Target, an ArnR1-like winged helix-turn-helix domain-containing protein from Nitrososphaerota (possibly a single domain of it): MSKHQYRSEMGIISDILRVVLDCDRHGTIISSISRSANLSHYTAIEKCQKLIDFGLMKSTNDGRTRTFTITEKGIHFFQELQKFLETVQEIKIRY

Starting binder, an antibody Fv: VH: DVQLKQSGSSLVQPSQSLSVTCTVSGFSLSESNSHWVRQSPGKGLEWLGVIYRDGDTDYNAAFISRLSITKDNSKSQVFFKMNSLQARDTAIYYCARTKRGSPHGGRLYYWGQGTSVTVSS VL: DIQVTQTPSSLSASLGGKVTITCKTSQDISMFLAWYQHKPGKGPRLLIHYALLPAPGIPSRFSGSGSGRDYSFSISNLEPEDIATYYCLQFYDRNTFGGGTKLEIK

A model of the two together, with the target as the first chain:
């Protein structure tokens, strides 16, 4: 069962990027992203492809294995995303 | 709760060997990578090597011929050995660890207290 | 091996001021760069990783930037506690520290 009953799209993106950031320069595979970000394989593939389409992530296929790495644009986006998510949480805390 | 406690020698004769033991707590050696770094008066910080959670090693090329890093997961200990010490090897030697999980590279969140080593002339 | 050139080797600055330290690498390291603070008698402290991301608990007055081969680290609103030697570390392939920058506050 997921840690959260539901996550926003930005929350899911943040979790995926964090998993990929924690890897070495060779990146990680979809099964590791799926497990660590608590996503089905289908959802992980869909979200990773979206991130690639926006230039925040890239993948390489070296024979039998597809690996995912964060781009420099993705690292900058991740930093701004963390600031935004913190702000949203503060607004929800204030009544 | 993550602690790295170092032991080992403080005075070494030229051409002899240095051994330092790093005892860890908090989480298992099989859950992160363990690095060794020294600080010398003339060169500042130098990375010496790493033992990965799976037991593989990688060393700074300048030290590879005389450096050995091993570990014992059951004892929570990492062992550093360097042979053929000379005066230039006088330094403070540190063990350090990456955070829990599988973070690679030199993102060293946890550090030991340091072991001061003097090589007598 | 990846060479790292850190400049300057020493700095002197006033309390409340700002300093900037530079690291250049011999090849593109794709932001696999960290910044450390080192004080006598203590182990080094990770401040910044991935060139710009703060480590947990690090104040916002510590910041990093750069890409490719050229990286910068800044401390704003300098405090007495910031007296230390600062190092960059490339972790793209193995690990290489820069030569360090000794910061004095006057």
């Amino acid at each position: 069962m997921s840690k959260h009953q539901y996550r926003s799209e930005m929350g899911i993106i943040s979790d995926i990027l964090r998993v990929v950031l924690d890897c070495d320069r060779h990146g990680t595979i979809i099964s590791s992203i799926s497990r660590s970000a608590n996503l089905s394989h289908y959802t992980a593939i869909e979200k990773c492809q979206k991130l690639i389409d926006f230039g925040l992530m890239k993948s390489t296929n070296d024979g039998r294995t597809r690996t995912f790495t964060i781009t420099e644009k993705g690292i900058h986006f991740f930093q701004e995303l963390q600031k935004f998510l913190e702000t949203v949480q503060e607004i929800k805390i204030r009544y | 709760d993550v602690q790295l406690k170092q032991s080992g020698s403080s005075l070494v004769q030229p051409s002899q060997s240095l051994s330092v033991t790093c005892t860890v707590s908090g989480f298992s050696l099989s859950e992160s990578n363990s690095h060794w770094v020294r600080q010398s008066p003339g060169k500042g910080l130098e990375w010496l090597g790493v033992i990965y959670r799976d037991g593989d090693t990688d060393y700074n090329a300048a030290f590879i011929s005389r450096l050995s890093i091993t570990k014992d997961n059951s004892k929570s200990q990492v062992f550093f050995k360097m042979n053929s010490l000379q005066a230039r090897d006088t330094a403070i030697y540190y063990c350090a660890r990456t955070k829990r999980g599988s973070p690679h590279g030199g993102r060293l969140y946890y550090w030991g207290q340091g072991t001061s080593v003097t090589v007598s002339s | 091996d990846i060479q790292v050139t850190q400049t300057p080797s020493s700095l002197s600055a006033s309390l409340g001021g700002k300093v900037t330290i530079t690291c250049k690498t011999s090849q593109d390291i794709s932001m696999f760069l960290a910044w450390y603070q080192h004080k006598p008698g203590k182990g080094p402290r990770l401040l910044i990783h991935y060139a710009l991301l703060p480590a947990p608990g690090i104040p916002s007055r510590f910041s990093g930037s750069g890409s490719g081969r050229d990286y910068s680290f800044s401390i704003s609103n300098l405090e007495p506690e910031d007296i230390a030697t600062y190092y960059c570390l490339q972790f793209y392939d193995r690990n290489t520290f820069g030569g360090g920058t000794k910061l004095e506050i006057k």

The site spans a helix end and the following loop (L21 to H26), a helical face (E72, I75, H76, F78, Q79), and nearby residues including S36 and K58. Binder residues carry H: or L: for the heavy or light chain and are numbered sequentially along each; residues without a prefix, such as L21 and H76, are the target's. All structures and outcomes here come from a prediction model, and no binding has been measured.

At the start, CDR-H3 meets the acidic stretch: H:K99 forms a salt bridge with D22, H:H104 rests on D24, and H:R107 hydrogen bonds to the L21 backbone. L:M31, L:Y50, L:L52 and L:L53 surround I75, while L:F32, L:Y92 and L:D93 gather around R25. Each trial edits the best design so far, called the template, and is compared with it.

Trial 1 is L:F32Y+L:L52I. The phenylalanine, in CDR-L1, lies against D24 and R25. The leucine, in CDR-L2, covers I75, H76 and Q79 and hydrogen bonds to Q79 through its backbone.

Predicted affinity rises, and both edits enter the template. L:I52 keeps all of the leucine's contacts, L:Y32 rests on R25 alone, and L:D93 loses its salt bridge to R25. The contacts do not explain the gain. Isoleucine may fit the helical face more snugly, but either edit could be responsible.

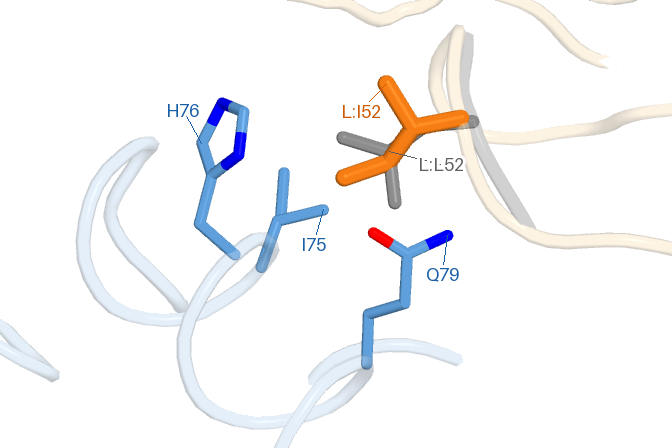
L:L52I beside I75, H76 and Q79, with the old side chain in gray, the new one in orange and target residues in blue. The close-ups each come from a single predicted structure, whose polar contacts are dashed; the text counts only contacts that most of the models share.

Trial 2 is H:S102R+L:D93S. In the template, the CDR-H3 serine hydrogen bonds to the D22 backbone, and the CDR-L3 aspartate only grazes R25.

Predicted affinity is about the same, and the template stays. H:R102 trades the hydrogen bond for packing against C23, which H:P103 stops touching, and L:S93 has no lasting target contact. The arginine forms no salt bridge, so this may amount to an even exchange of small contacts.

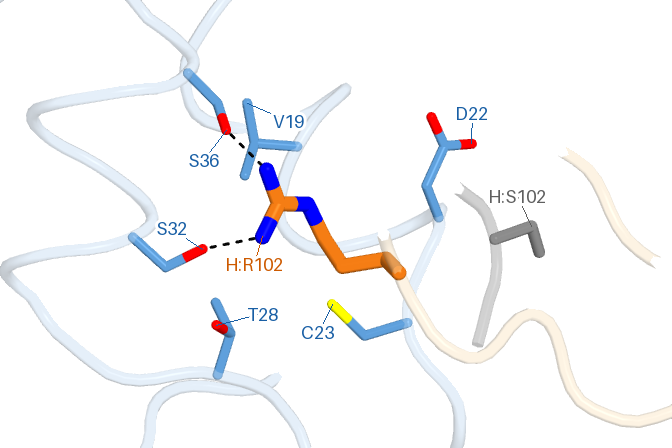
H:S102R with nearby target residues, including D22, C23, S32 and S36.

Trial 3 is L:I52Q+L:D93W. The isoleucine sits on I75, H76 and Q79; the aspartate is at the fringe of R25.

The result is a large predicted loss, and neither edit is kept. L:Q52 covers the same residues and even adds hydrogen bonds to H76 and Q79, while L:W93 finds no stable partner. An amide must shed water to lie against I75, and the new bonds may not repay that cost. The bulky tryptophan could also contribute.

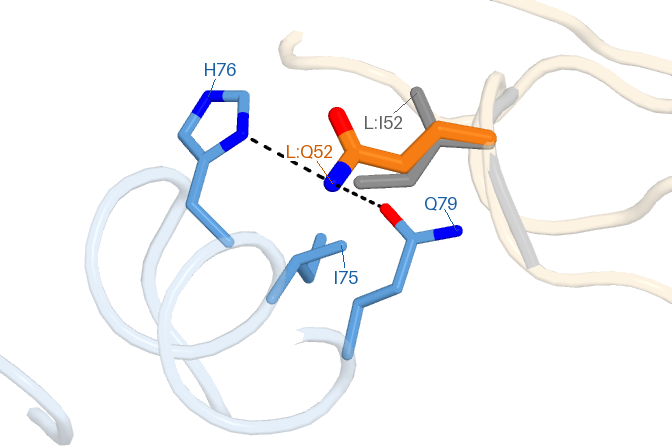
L:I52Q against I75, H76 and Q79.

Trial 4 is H:R107N+L:I52R. The CDR-H3 arginine hydrogen bonds to the backbone of L21 and D22 and lies along D22. The isoleucine contacts I75, H76 and Q79.

This variant is predicted to bind far worse and is dropped. The model cannot place it reliably, so there are no new contacts to read. Asparagine lacks arginine's reach and charge at the acidic stretch, and the other edit brings a charge to the hydrophobic I75. Either could disrupt the interface.

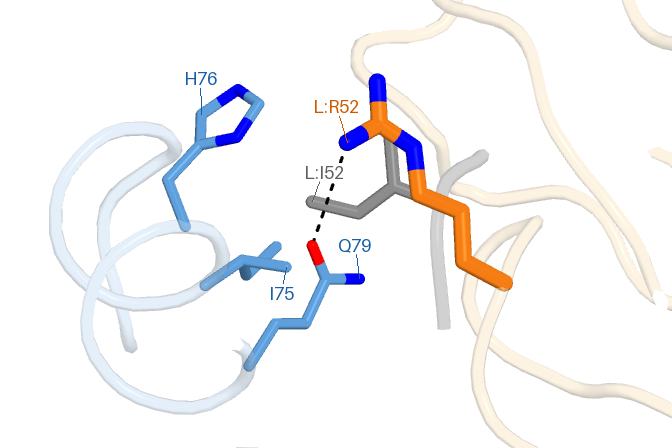
L:I52R shown with I75, H76 and Q79.

Trial 5 is L:I52Q+L:Y92D. Along with the isoleucine on the helical face, it replaces the CDR-L3 tyrosine, which leans on R25 and hydrogen bonds to it through its own backbone.

Predicted affinity falls steeply, leaving the template as it is. No dependable pose emerges. Aspartate might seem a natural partner for R25, but it removes the ring that the arginine lies against. Since L:I52Q also appears in the large predicted loss of trial 3, the cost of removing that ring remains unclear.

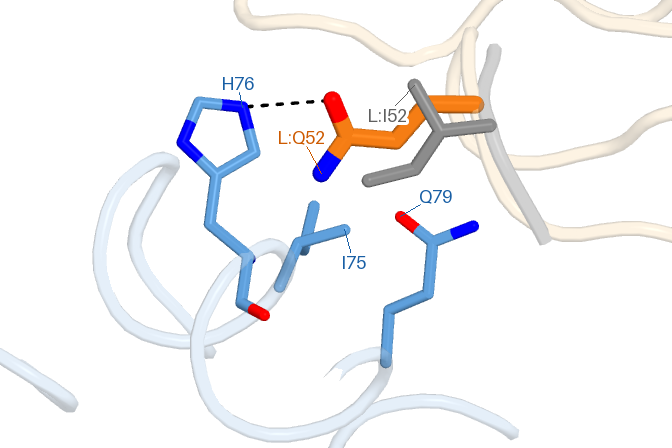
L:I52Q and the target residues I75, H76 and Q79.

Trial 6 is L:I52V+L:L53N, two neighbors in CDR-L2. The isoleucine touches I75, H76 and Q79, and the leucine nestles among L21, I75, F78 and Q79.

The modelled interaction gets much weaker, and the pair is discarded. The binder's placement is uncertain. Valine shortens one side chain by a carbon, while asparagine puts a polar group at the most hydrophobic part of the site. Lost nonpolar packing is the likely cause, though the two shares cannot be separated.

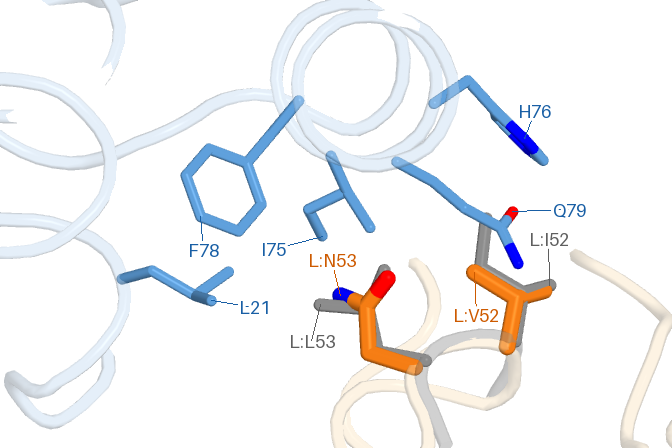
L:I52V+L:L53N with L21, I75, H76, F78 and Q79.

Trial 7 is L:M31Q+L:L53M. The CDR-L1 methionine lies across E72, I75 and H76, and the leucine meets L21, I75, F78 and Q79.

Predicted affinity is far lower, so the template stands. Again the model settles on no trustworthy pose. Glutamine is close to methionine in size but polar, and methionine is nonpolar like leucine but unbranched and more flexible. The surface around I75 may be sensitive to polarity, shape or both.

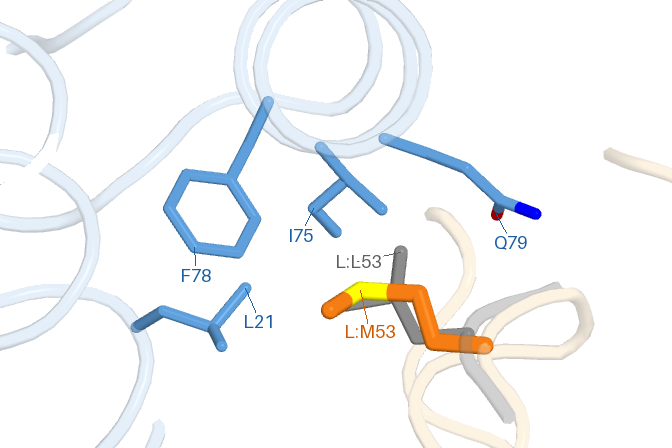
L:L53M among L21, I75, F78 and Q79.

Trial 8 is H:P103V+L:D93N. The CDR-H3 proline rests on C23, and the aspartate brushes R25.

Predicted affinity is essentially unchanged, and the edits are not carried forward. H:V103 makes only glancing contact with D22, and L:N93 makes none that persists. This suggests that neither the proline's packing on C23 nor the charge of L:D93 is essential.

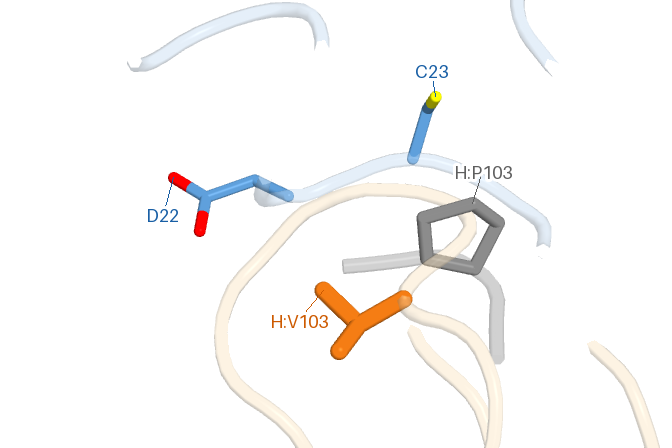
H:P103V near D22 and C23.

Trial 9 is H:H104N+L:I52H. The CDR-H3 histidine lies against D24, and the isoleucine against I75, H76 and Q79.

A large predicted loss follows, and the template is retained. The pose is too uncertain to yield contacts. A flat, polar imidazole is probably a poor substitute for isoleucine beside I75, in keeping with the other polar replacements there, but H:H104N may add to the loss.

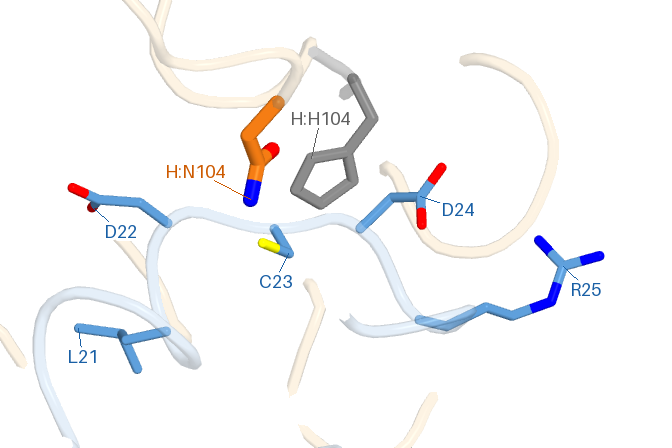
H:H104N beside the target stretch from L21 to R25.

Trial 10 is L:I52M alone, replacing the isoleucine that covers I75, H76 and Q79.

The design is predicted to bind worse and is set aside. L:M52 touches the same residues and keeps the backbone hydrogen bond to Q79, so the contacts offer no explanation. With the edit isolated, it appears that being nonpolar is not enough here. Isoleucine's compact, branched shape may fit better, or lose less freedom on binding, than methionine's flexible chain.

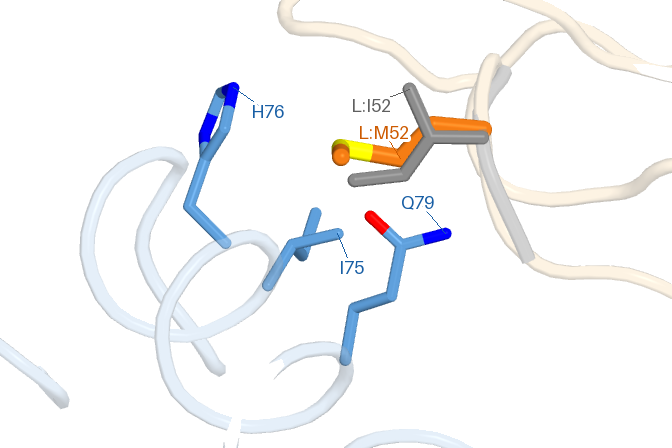
L:I52M against I75, H76 and Q79.

Trial 11 is H:H104R+L:S30E. The histidine rests on D24, and the CDR-L1 serine just reaches E72.

The modelled interaction gets stronger, and both edits join the template. L:E30 forms a salt bridge with K58, while H:R104 only skims D24. The new ion pair is the most visible explanation, as glutamate has both the length and the charge to engage the lysine. The arginine could also help through longer-range attraction to D22 and D24, and neither edit is tested alone.

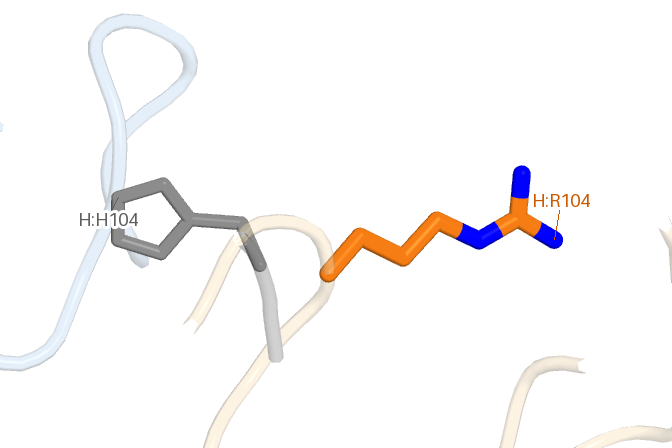
H:H104R, with the old binder laid onto the new pose and no target residue close enough to be drawn.

Trial 12 is L:D93E. The aspartate still makes only marginal contact with R25.

Predicted affinity holds about level, and the template keeps aspartate. The longer L:E93 forms a salt bridge with R25 and H:P103 gains contact with D22, but L:Y92 loses its backbone hydrogen bond to R25. One interaction with the arginine seems to replace another, so a new salt bridge need not bring a net gain.

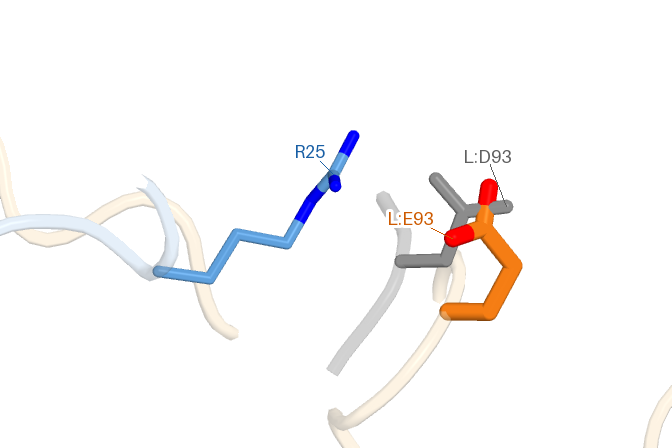
L:D93E next to R25.

Trial 13 is L:D28R+L:Y32W, both in CDR-L1. The aspartate sits close to the like-charged E72, and the tyrosine, in the current template, touches D24 and R25.

Predicted affinity is lower, and both edits are dropped. L:R28 removes the charge repulsion but finds no lasting partner, while L:W32 spreads across C23, D24 and R25. These contacts do not account for the loss. The larger ring may crowd the loop, or the arginine may be unfavorable on the side of the binder that faces K58.

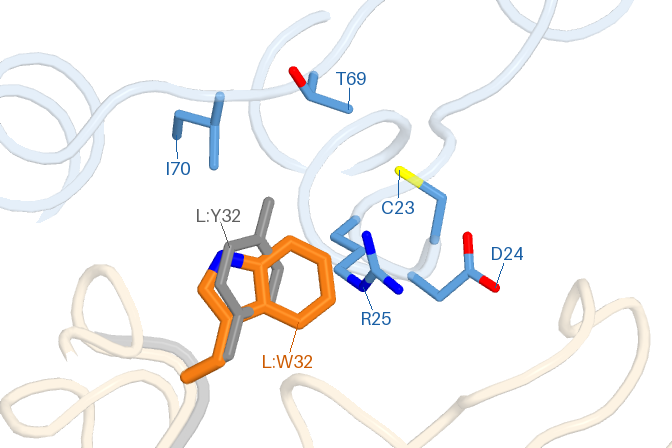
L:Y32W with C23, D24, R25, T69 and I70.

Trial 14 is H:P103K, replacing the proline that rests on C23.

This gives a predicted gain and becomes the template. H:K103 lies against H26, and the surrounding contacts shift. H:R100 now packs against D22 and C23, and H:R104 comes near the like-charged R25. L:Y32 leaves D24, and L:Y50 loses a hydrogen bond to the C23 backbone. Valine at this position brought no gain in trial 8, albeit with a second edit and an earlier template, so removing proline is probably not the whole reason. Lysine's reach and positive charge may help CDR-H3 settle over the acidic stretch.

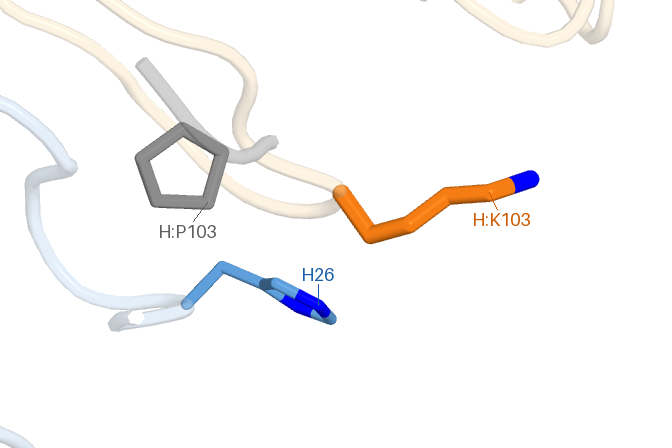
H:P103K beside H26, with the old binder laid onto the new pose.

Trial 15 is H:R100L+L:Y32E. The CDR-H3 arginine lies on D22 and C23, hydrogen bonds to S36, and makes a backbone-to-backbone hydrogen bond with D22. The tyrosine rests on R25.

Predicted affinity falls sharply, and neither edit is adopted. H:L100 retains only the C23 contact, H:K99 stops packing on D22, and H:R107 loses its backbone hydrogen bond to D24. L:E32 stays against R25 and gains a salt bridge with it. The likeliest reading is that the CDR-H3 network loosens and the new ion pair cannot compensate, though losing the tyrosine ring may also matter.

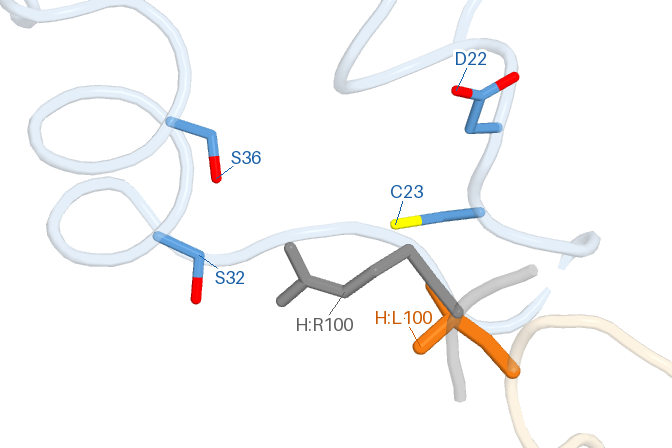
H:R100L with D22, C23, S32 and S36.

The best design overall is the template from trial 14, carrying H:P103K+H:H104R+L:S30E+L:F32Y+L:L52I. It is predicted to bind far better than the starting Fv, and the model is confident of its interface.

Final sequence: VH: DVQLKQSGSSLVQPSQSLSVTCTVSGFSLSESNSHWVRQSPGKGLEWLGVIYRDGDTDYNAAFISRLSITKDNSKSQVFFKMNSLQARDTAIYYCARTKRGSKRGGRLYYWGQGTSVTVSS VL: DIQVTQTPSSLSASLGGKVTITCKTSQDIEMYLAWYQHKPGKGPRLLIHYAILPAPGIPSRFSGSGSGRDYSFSISNLEPEDIATYYCLQFYDRNTFGGGTKLEIK

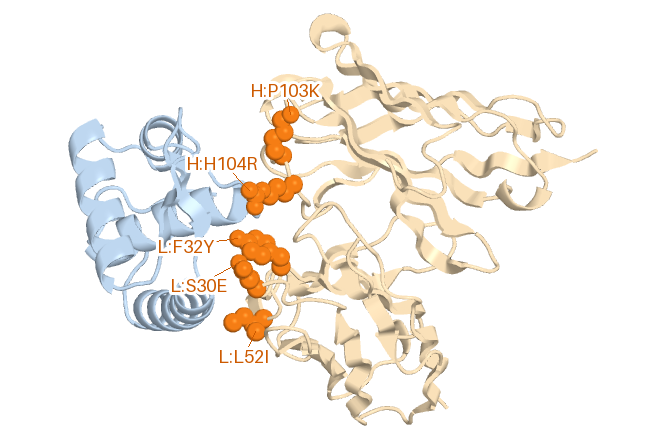
The whole final complex, with the target in pale blue, the binder in pale orange and the side chains that differ from the start as orange spheres.

Against this target, the predictions favor nonpolar packing around I75 together with a basic CDR-H3 over the acidic stretch. L:M31, L:Y50, L:I52 and L:L53 cover the patch around L21, I75, H76, F78 and Q79, with branched aliphatic side chains preferred at L:52 and L:53. Every variant that puts a polar or charged residue at L:31, L:52 or L:53 shows a large predicted loss, though always with a second edit. Even methionine is predicted to be worse than isoleucine at L:52.

Around D22 and D24, the favored side chains are long and positive. H:K99 and H:R107 supply salt bridges, H:R100 ties D22 to S36, and H:K103 reaches H26. In the best design, R25 lies against the rings of L:Y32 and L:Y92, and L:E30 pairs with K58.

There appears to be latitude at L:93, where serine, asparagine and glutamate all occur in variants with little predicted change. The predictions argue against making the I75 patch polar, stripping H:R100 or H:R107 from CDR-H3, or trading the tyrosines beside R25 for acids, with the caution that these lessons come from paired edits. They also show that an added hydrogen bond or salt bridge does not by itself ensure higher predicted affinity.